# A minibinder against a Campylobacterota thioredoxin-like protein

The starting design is a 64-residue minibinder that lays its strands against a thioredoxin-like fold domain-containing protein from Campylobacterota.

Target sequence: MSLMSKSLSLLLLATLSINASTSQSEVVDYIKNNLVKNSRVKVDKVEVIEKQSIKDGWEVYFVNIHATVQEDANIFDKKVVPETLFVKDGMATNMLLDMKTGDNYKESIRPKLKSDIYSDKHLLAGDKNAEHKVAVFSDPQCPFCQEIVPELYETVKKNPKKIALYYYHLPLESIHPVSLTITKVMLLEQAKGNMDGVIKLYNLQISPEETDETKILAEIKKQFGMSYTVAQINEKKILDAQKEDEEIATKSMISGTPTIYIDGKWDKTREEYKKLLGDREKG

Starting binder sequence: MRRLVRSLKLKTPNSRFKVVIYKDDDGDLYVYLYSDNGPIFYRRFTNAGEDEVIRFVLEIIRRF

The two are predicted to dock like this:
């Protein structure tokens, strides 16, 4: 065997290793051109939020699909559809089960939270220079939020050098339309520096389907002594803040409450933040 | 109109659940079922008691 033949084989092996089995552009093209099979839906853009390696050569792509949906002959609506796609060796699936562990990767893996969302207006408790940043996306009418978020808030207040808590309003409009109005009041309380008032509103007794803002404001005044008008809760600065939090949740692929992140990593159990306190504050 | 009549914490080996039940003046029950990651459903029940509704919910969550 000649020396040139051995050198050519080594060069070819290096060339083969450069040919990655599945590229991001290949995944994006598949989603854009092939995945959506509905003539009323045009994919305008595929935004890759994040790619992660799993195991055994599998990768997951977290994407927001920007689409235009034809509602009628001349009526078009723009939508952002989150999608999770698992890829390996030119193959793709929307569900990946681990037969050895029983894990459903569709349910257990999330993208990291981007660090550009932390702003002073979102700081609910703790020092902004604290050792760790915790983000919570919450709806005051969600029973799990009512269980978890007040405890998180009080824990951070007791440990302000350990944790800075950033709070994002995510009212679940389809089932708790009342929360749209409650969050506007919460934003006004935050603007006054009354962060305790935000958490007090978790105890509001009201029907979750209530939409009459005058009635909702009357109940808030009755139960908590917070007095606001419909005009005040609908000022541009409040509506803009509500929209900002909605956009942050969409960009982060967050649709449920409560959702908690520690330093950009999903806290699936919503209890991992307690470990940041060390042995002295566990508990 | 609707008043809260029940709030329950329920578990399966893999998940936690919360059930919230309201009752209106006509005796209809409005049931909200939540998982760890958000709502599963809400539903109106007519001509049903709380125990019947809770049994229905228990059968649903056993599938998780």
């Amino acid at each position: 065997m000649s020396l040139m033949s051995k050198s050519l084989s080594l060069l070819l092996l290096a060339t083969l290793s450069i040919n990655a089995s599945t590229s991001q552009s290949e995944v994006v093209d598949y989603i854009k051109n092939n995945l959506v099979k509905n003539s009323r839906v045009k994919v305008d853009k595929v935004e890759v939020i994040e790619k992660q390696s799993i195991k055994d050569g599998w990768e997951v792509y977290f994407v927001n699909i920007h689409a235009t949906v034809q509602e009628d002959a001349n009526i078009f609506d723009k939508k952002v559809v989150p999608e999770t796609l698992f890829v390996k060796d030119g193959m793709a699936t929307n569900m990946l089960l681990d037969m050895k562990t029983g894990d459903n990767y569709k349910e257990s893996i999330r993208p990291k939270l981007k660090s550009d969302i932390y702003s002073d207006k979102h700081l609910l408790a703790g020092d902004k220079n604290a050792e760790h940043k915790v983000a919570v996306f919450s709806d005051p009418q969600c029973p799990f939020c009512q269980e978890i978020v007040p405890e998180l808030y009080e824990t951070v207040k007791k440990n302000p050098k350990k944790i800075a808590l950033y709070y994002y309003h995510l009212p679940l409009e389809s089932i708790h339309p009342v929360s749209l109005t409650i969050t506007k009041v919460m934003l006004l309380e935050q603007a006054k520096g009354n962060m305790d008032g935000v958490i007090k509103l978790y105890n509001l007794q009201i029907s979750p389907e209530e939409t009459d803002e005058t009635k909702i404001l009357a109940e808030i005044k009755k139960q908590f002594g917070m007095s606001y008008t419909v005009a005040q809760i609908n000022e541009k600065k409040i509506l803009d803040a509500q929209k900002e939090d909605e956009e942050i949740a969409t960009k982060s692929m967050i649709s449920g409450t409560p959702t908690i992140y520690i330093d950009g990593k999903w806290d699936k159990t919503r209890e991992e933040y307690k470990k940041l306190l060390g042995d002295r504050e566990k508990g | 109109m609707r008043r809260l009549v029940r709030s329950l914490k329920l578990k399966t080996p893999n998940s936690r659940f919360k059930v919230v039940i309201y009752k209106d003046d006509d005796g209809d029950l409005y049931v909200y079922l939540y998982s760890d990651n958000g709502p599963i459903f809400y539903r109106r029940f007519t001509n049903a008691g709380e125990d019947e509704v809770i049994r229905f919910v228990l059968e649903i969550i056993r599938r998780f």

On the binder's second strand, Arg16 and Lys18 meet a target helix bearing Pro143, Phe144 and Glu147. Binder Tyr34, on the third strand, spans that helix and His176 in a target loop, while Pro39 and Tyr42 on the fourth strand rest against Ile175 of the same loop. Binder Arg2, Tyr22 and Tyr32 face another target loop at Pro208 and Glu209, and the backbone of binder Asp36 hydrogen-bonds to target Arg270.

All structures here, and every gain, loss or tie, are computed rather than measured. Each mutant is made from the best design so far and compared with it, and its changes are kept only if it comes out ahead.

## Contacts with the target's loops

Y22V comes out behind in the prediction. The binder's Tyr22 ring lies against target Pro208, and with valine the binder can no longer be placed reliably. Aromatic rings stack well on proline, so the shorter side chain probably removes a useful support.

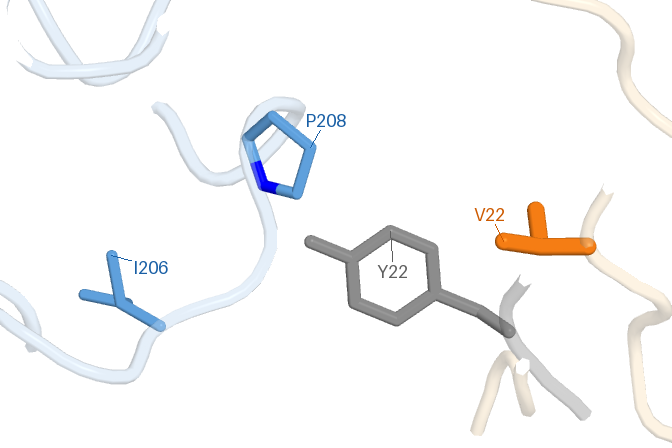
Y22V near target Ile206 and Pro208, with the old side chain in gray, the new one in orange and target residues in blue. Dashes in these pictures mark polar contacts in a single prediction; the text counts only contacts that most of the models share.

P39L also falls behind. Binder Pro39 nestles against target Leu172 and Ile175, whereas the leucine mutant has no dependable modelled position. Leucine is hydrophobic too, which suggests that proline's compact shape or backbone constraint matters here.

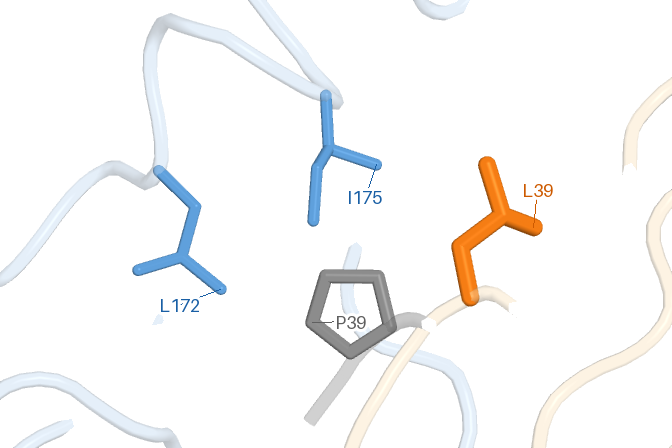
P39L beside target Leu172 and Ile175.

D36S comes out ahead and is carried forward. This binder loop residue keeps its backbone hydrogen bond to target Arg270 and now also touches target Phe144, while binder Arg16 no longer sits close to the like charge of Arg270. A neutral side chain may be easier than a carboxylate to settle beside an aromatic ring.

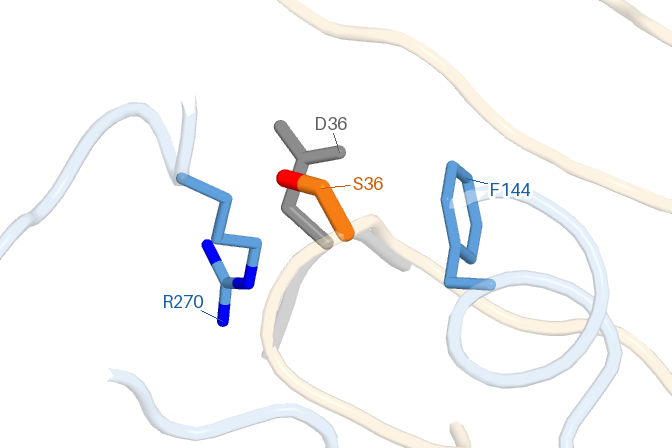
D36S with target Phe144 and Arg270.

With Y42K, the mutant moves ahead and becomes the best design so far. By this stage binder Tyr42 has no lasting contact with the target. Lysine hydrogen-bonds to the backbone of target Ser174, lies along Ile175 and forms a salt bridge with Glu209, so its long, charged side chain seems well suited to linking the two loops. Binder Tyr34 also gains packing against Ile175, and binder Tyr32 takes over from Arg2 in packing against Glu209.

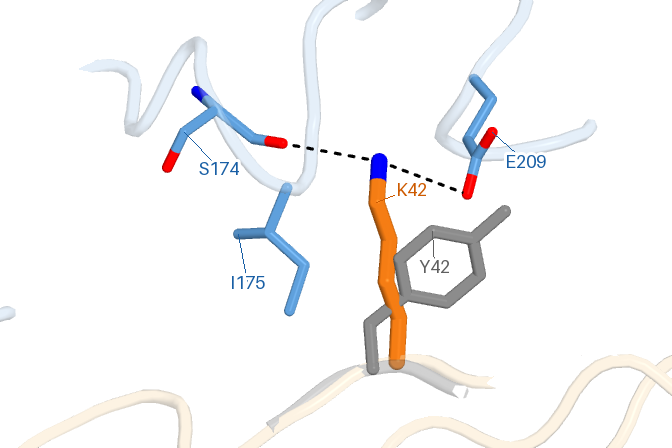
Y42K among target Ser174, Ile175 and Glu209.

Y32W lands behind in the prediction. Binder Tyr32 touches target Ile175, Pro208 and Glu209 and hydrogen-bonds to the glutamate. Tryptophan stays against Glu209 but bonds to the Ile175 backbone instead, giving up the packing on Ile175 and Pro208, and binder Tyr34 loses Ile175 too. The new bond apparently does not repay those losses.

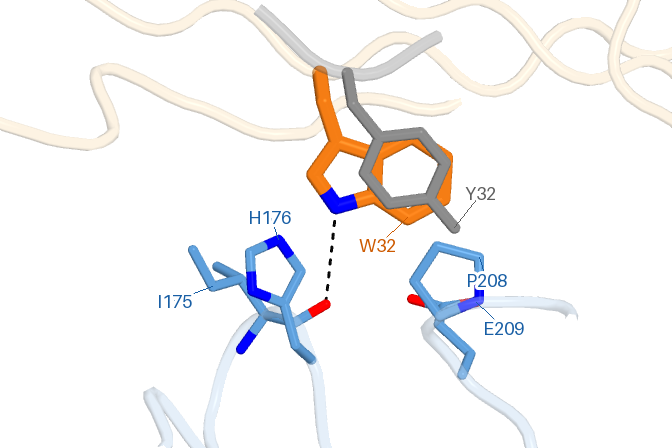
Y32W with target Ile175, His176, Pro208 and Glu209.

S36A comes out about level, so serine stays. Alanine in this binder loop preserves both the contact with target Phe144 and the backbone bond to Arg270, implying that the serine hydroxyl adds little.

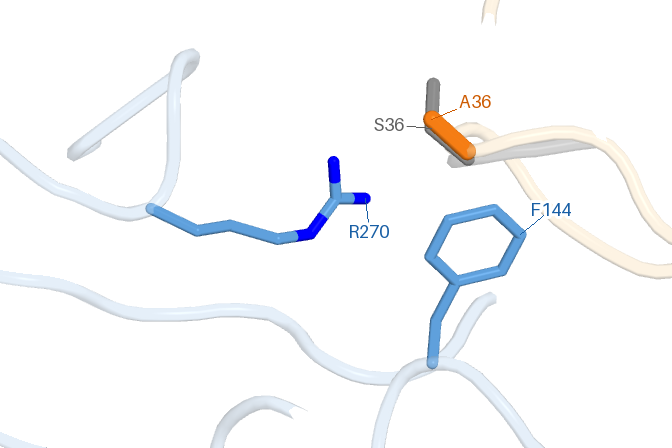
S36A next to target Phe144 and Arg270.

The prediction puts S36N+P39K behind. Binder Asn36 keeps serine's contacts, but Lys39 leaves target Leu172 and Ile175 and only grazes Glu107. Nearby packing shifts, with binder Ile40 meeting Ile175 as Tyr34 loses it. Replacing proline with a charge at a hydrophobic patch is the likelier cause, though neither change is tested alone.

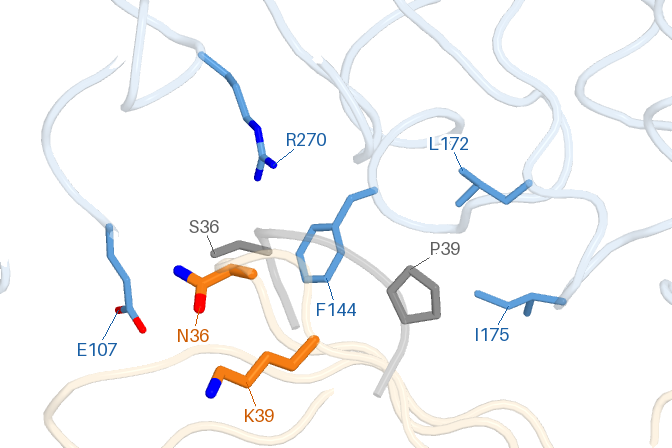
S36N+P39K with target Glu107, Phe144, Leu172, Ile175 and Arg270.

## The target helix and the binder's N-terminal loop

K18L comes out far behind. Binder Lys18 runs across target Pro143 and Phe144 and ends in a salt bridge with Glu147. Leucine has neither that reach nor the charge, but the mutant's placement is too uncertain to show which loss matters.

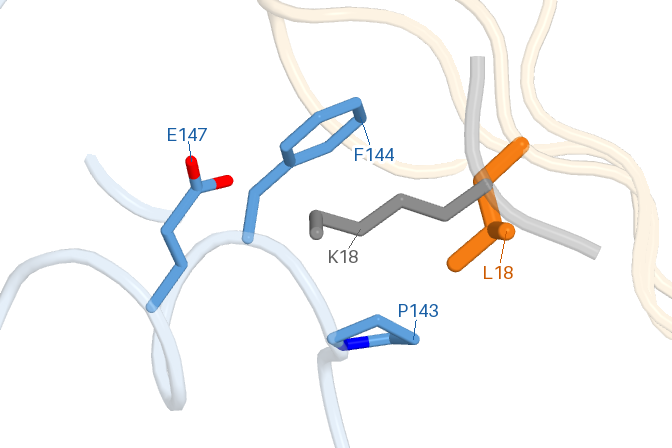
K18L at target Pro143, Phe144 and Glu147.

R2Q finishes roughly even and is not kept. In the binder's N-terminal loop, Arg2 touches target Ser207 and pairs with Glu209, whereas glutamine hydrogen-bonds to Ser207. Binder Tyr32 and Tyr34 lose some packing as well. The salt bridge looks replaceable, perhaps because binder Lys42 also pairs with Glu209.

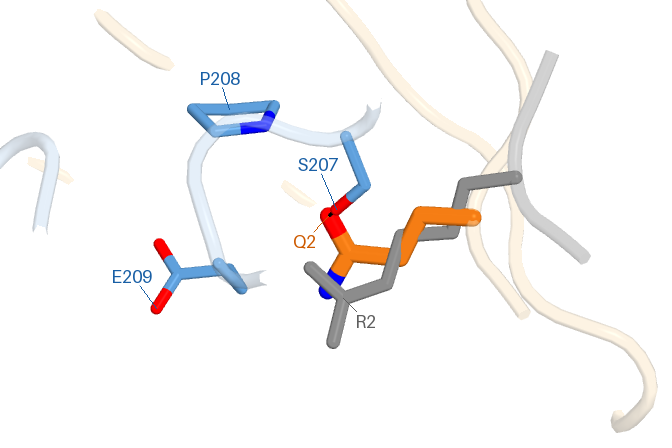
R2Q alongside target Ser207, Pro208 and Glu209.

K18F comes out ahead in the prediction and joins the design. Phenylalanine covers target Pro143, Phe144 and Glu147, and the salt bridge to Glu147 passes to Lys9 on the binder's first strand, although binder Pro39 loses target Leu172. Given the result with leucine, hydrophobicity alone seems insufficient. A broad, flat ring probably fits this surface better, with a neighbor supplying the charge.

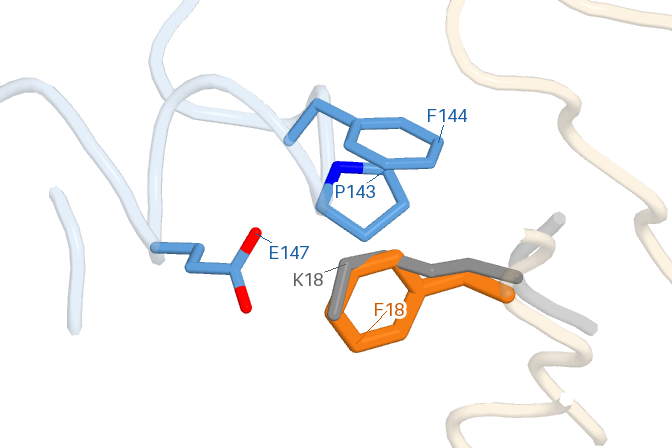
K18F against target Pro143, Phe144 and Glu147.

## The binder's third strand

S35W leaves the mutant behind the best design so far. Either residue at this binder position only brushes target Phe144, so the bulk adds little directly. Binder Ile40 gains target Ile175, but the binder loses the Arg2 salt bridge to Glu209, the Tyr34 contact with Ile175 and the Ser36 backbone bond to Arg270. Tryptophan may disturb how the sheet sits.

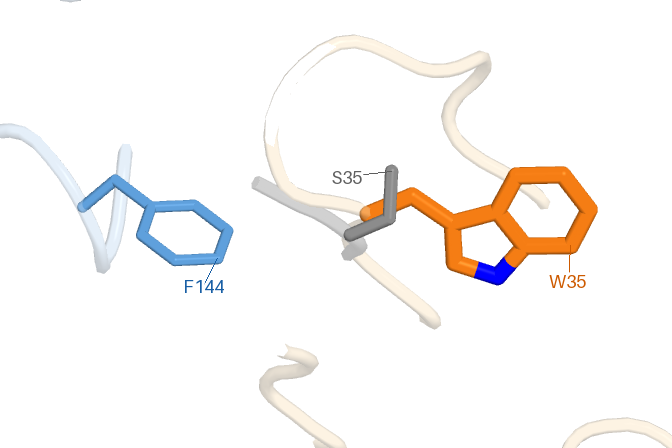
S35W near target Phe144.

Y34T falls far behind in the prediction. Binder Tyr34 contacts target Pro143, Phe144, Ile175 and His176 and hydrogen-bonds to the histidine. With threonine no trustworthy arrangement of the complex emerges, plausibly because so short a side chain cannot span the helix and the loop.

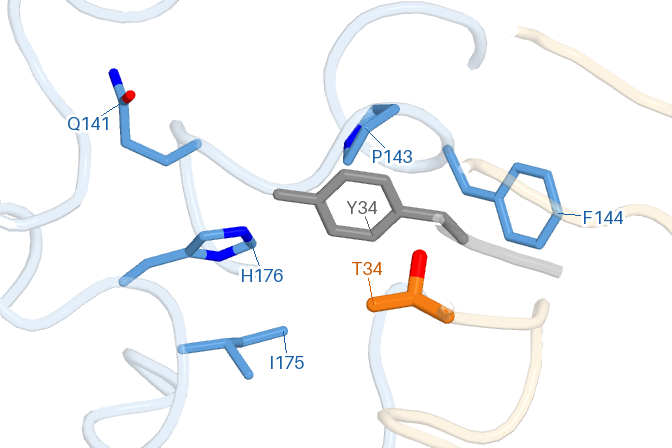
Y34T with target Gln141, Pro143, Phe144, Ile175 and His176.

Y34H likewise comes out far behind. Histidine retains tyrosine's partners, including the hydrogen bond to target His176, and binder Pro39 and Lys42 even gain packing on target Leu172 and Ile175, respectively. The contacts do not explain this result.

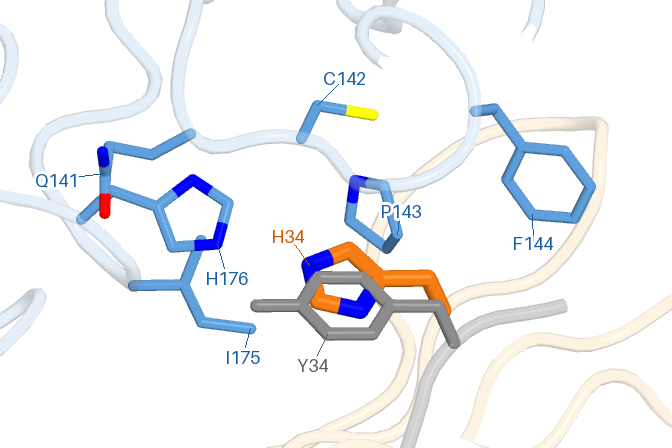
Y34H amid target Gln141, Cys142, Pro143, Phe144, Ile175 and His176.

## The second strand and its surroundings

R2E+F18V comes out behind. Binder Glu2 trades the salt bridge with target Glu209 for a hydrogen bond to Ser207. Binder Val18 still touches target Pro143 and Phe144 but not Glu147, which also loses its pairing with binder Lys9, and binder Tyr34 parts from target Ile175. The charge reversal, the smaller side chain or both could be responsible.

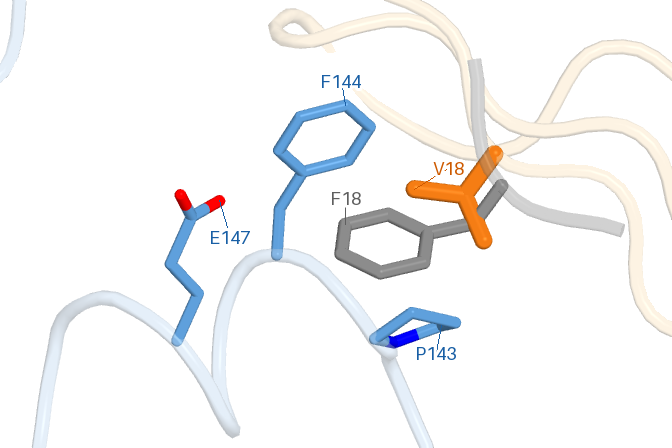
The F18V change with target Pro143, Phe144 and Glu147.

For Y22M+P39W, the prediction places the mutant far behind. Binder Met22 keeps target Pro208 and adds Ser207, but Trp39 finds no stable partner where proline met Ile175. Binder Tyr32 and Tyr34 also lose Ile175 as Ile40 picks it up, and the Ser36 backbone bond to target Arg270 disappears. This fits the earlier difficulty in replacing Pro39, though methionine may share the blame.

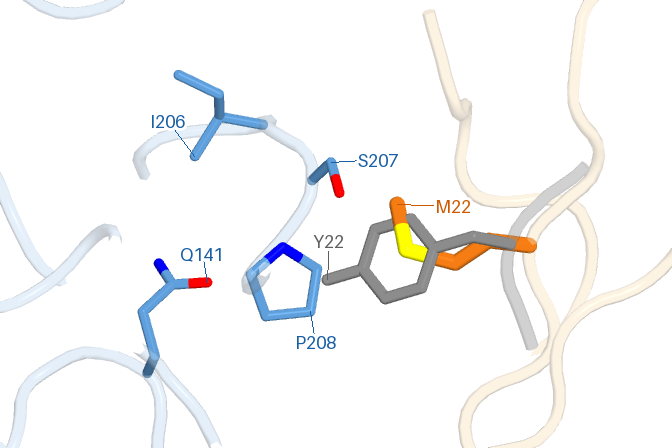
The Y22M change with target Gln141, Ile206, Ser207 and Pro208.

F18L+Y34Q ends up far behind. It removes the binder rings that cover target Pro143 and Phe144, and the complex is too uncertain for new contacts to be read. Leucine at 18 and other replacements of Tyr34 fare badly in earlier mutants, so both changes may contribute.

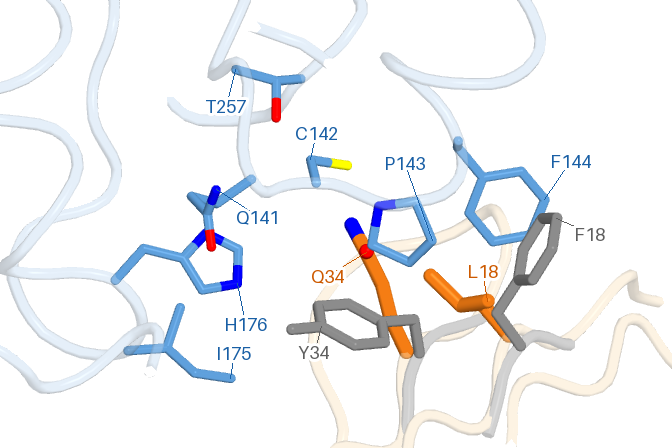
F18L+Y34Q laid onto the earlier design's pose, with target Gln141, Cys142, Pro143, Phe144, Ile175, His176 and Thr257.

R16A+S36M comes out ahead, and both changes are kept. Binder Ala16 still touches target Phe144 but gives up arginine's salt bridge to Glu147, which binder Lys9 continues to engage. Binder Met36 retains the Phe144 contact and the backbone bond to target Arg270. No new partner explains the gain. A more hydrophobic setting for Phe144 may help, but neither change can be credited alone.

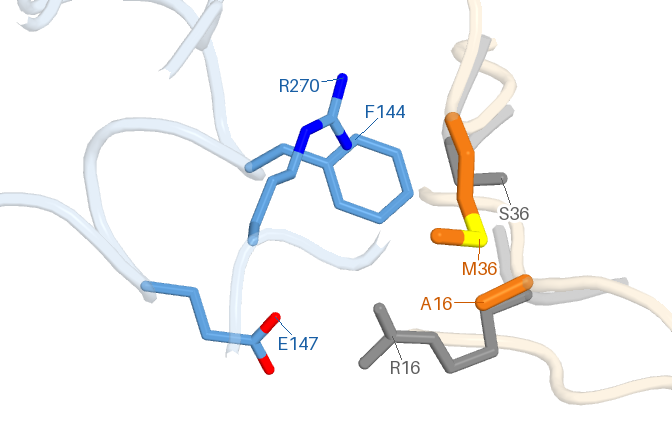
R16A+S36M around target Phe144, Glu147 and Arg270.

## The whole interface

The best design overall carries R16A+K18F+D36M+Y42K relative to the start. It comes out far ahead of the starting design in the prediction, and its interface is modelled with confidence.

Final binder sequence: MRRLVRSLKLKTPNSAFFVVIYKDDDGDLYVYLYSMNGPIFKRRFTNAGEDEVIRFVLEIIRRF

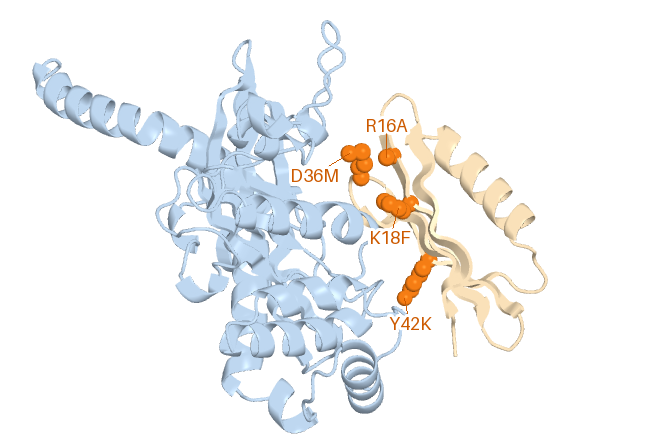
The final complex, with the target in pale blue, the binder in pale orange and side chains that differ from the start as orange spheres.

The predictions favor an aromatic binder face over this target's prolines and neighboring hydrophobic residues. Binder Tyr34 spans target Pro143, Phe144, Ile175 and His176, and Phe18 covers the helix beside it, with Val20 also touching Pro143. Binder Tyr22 and Tyr32 lie against target Pro208, and the compact Pro39 rests on Ile175.

Around that face, they favor binder lysines at 9 and 42, which pair with target Glu147 and Glu209. Near target Phe144 they prefer a neutral residue at binder position 36 with its backbone bonded to Arg270, and methionine there together with Ala16 does best. Binder position 2 accepts arginine or glutamine.

The changes to avoid, on these predictions, are smaller substitutes for the binder's rings at 18, 22 and especially 34, replacement of Pro39, and tryptophan at 32 or 35.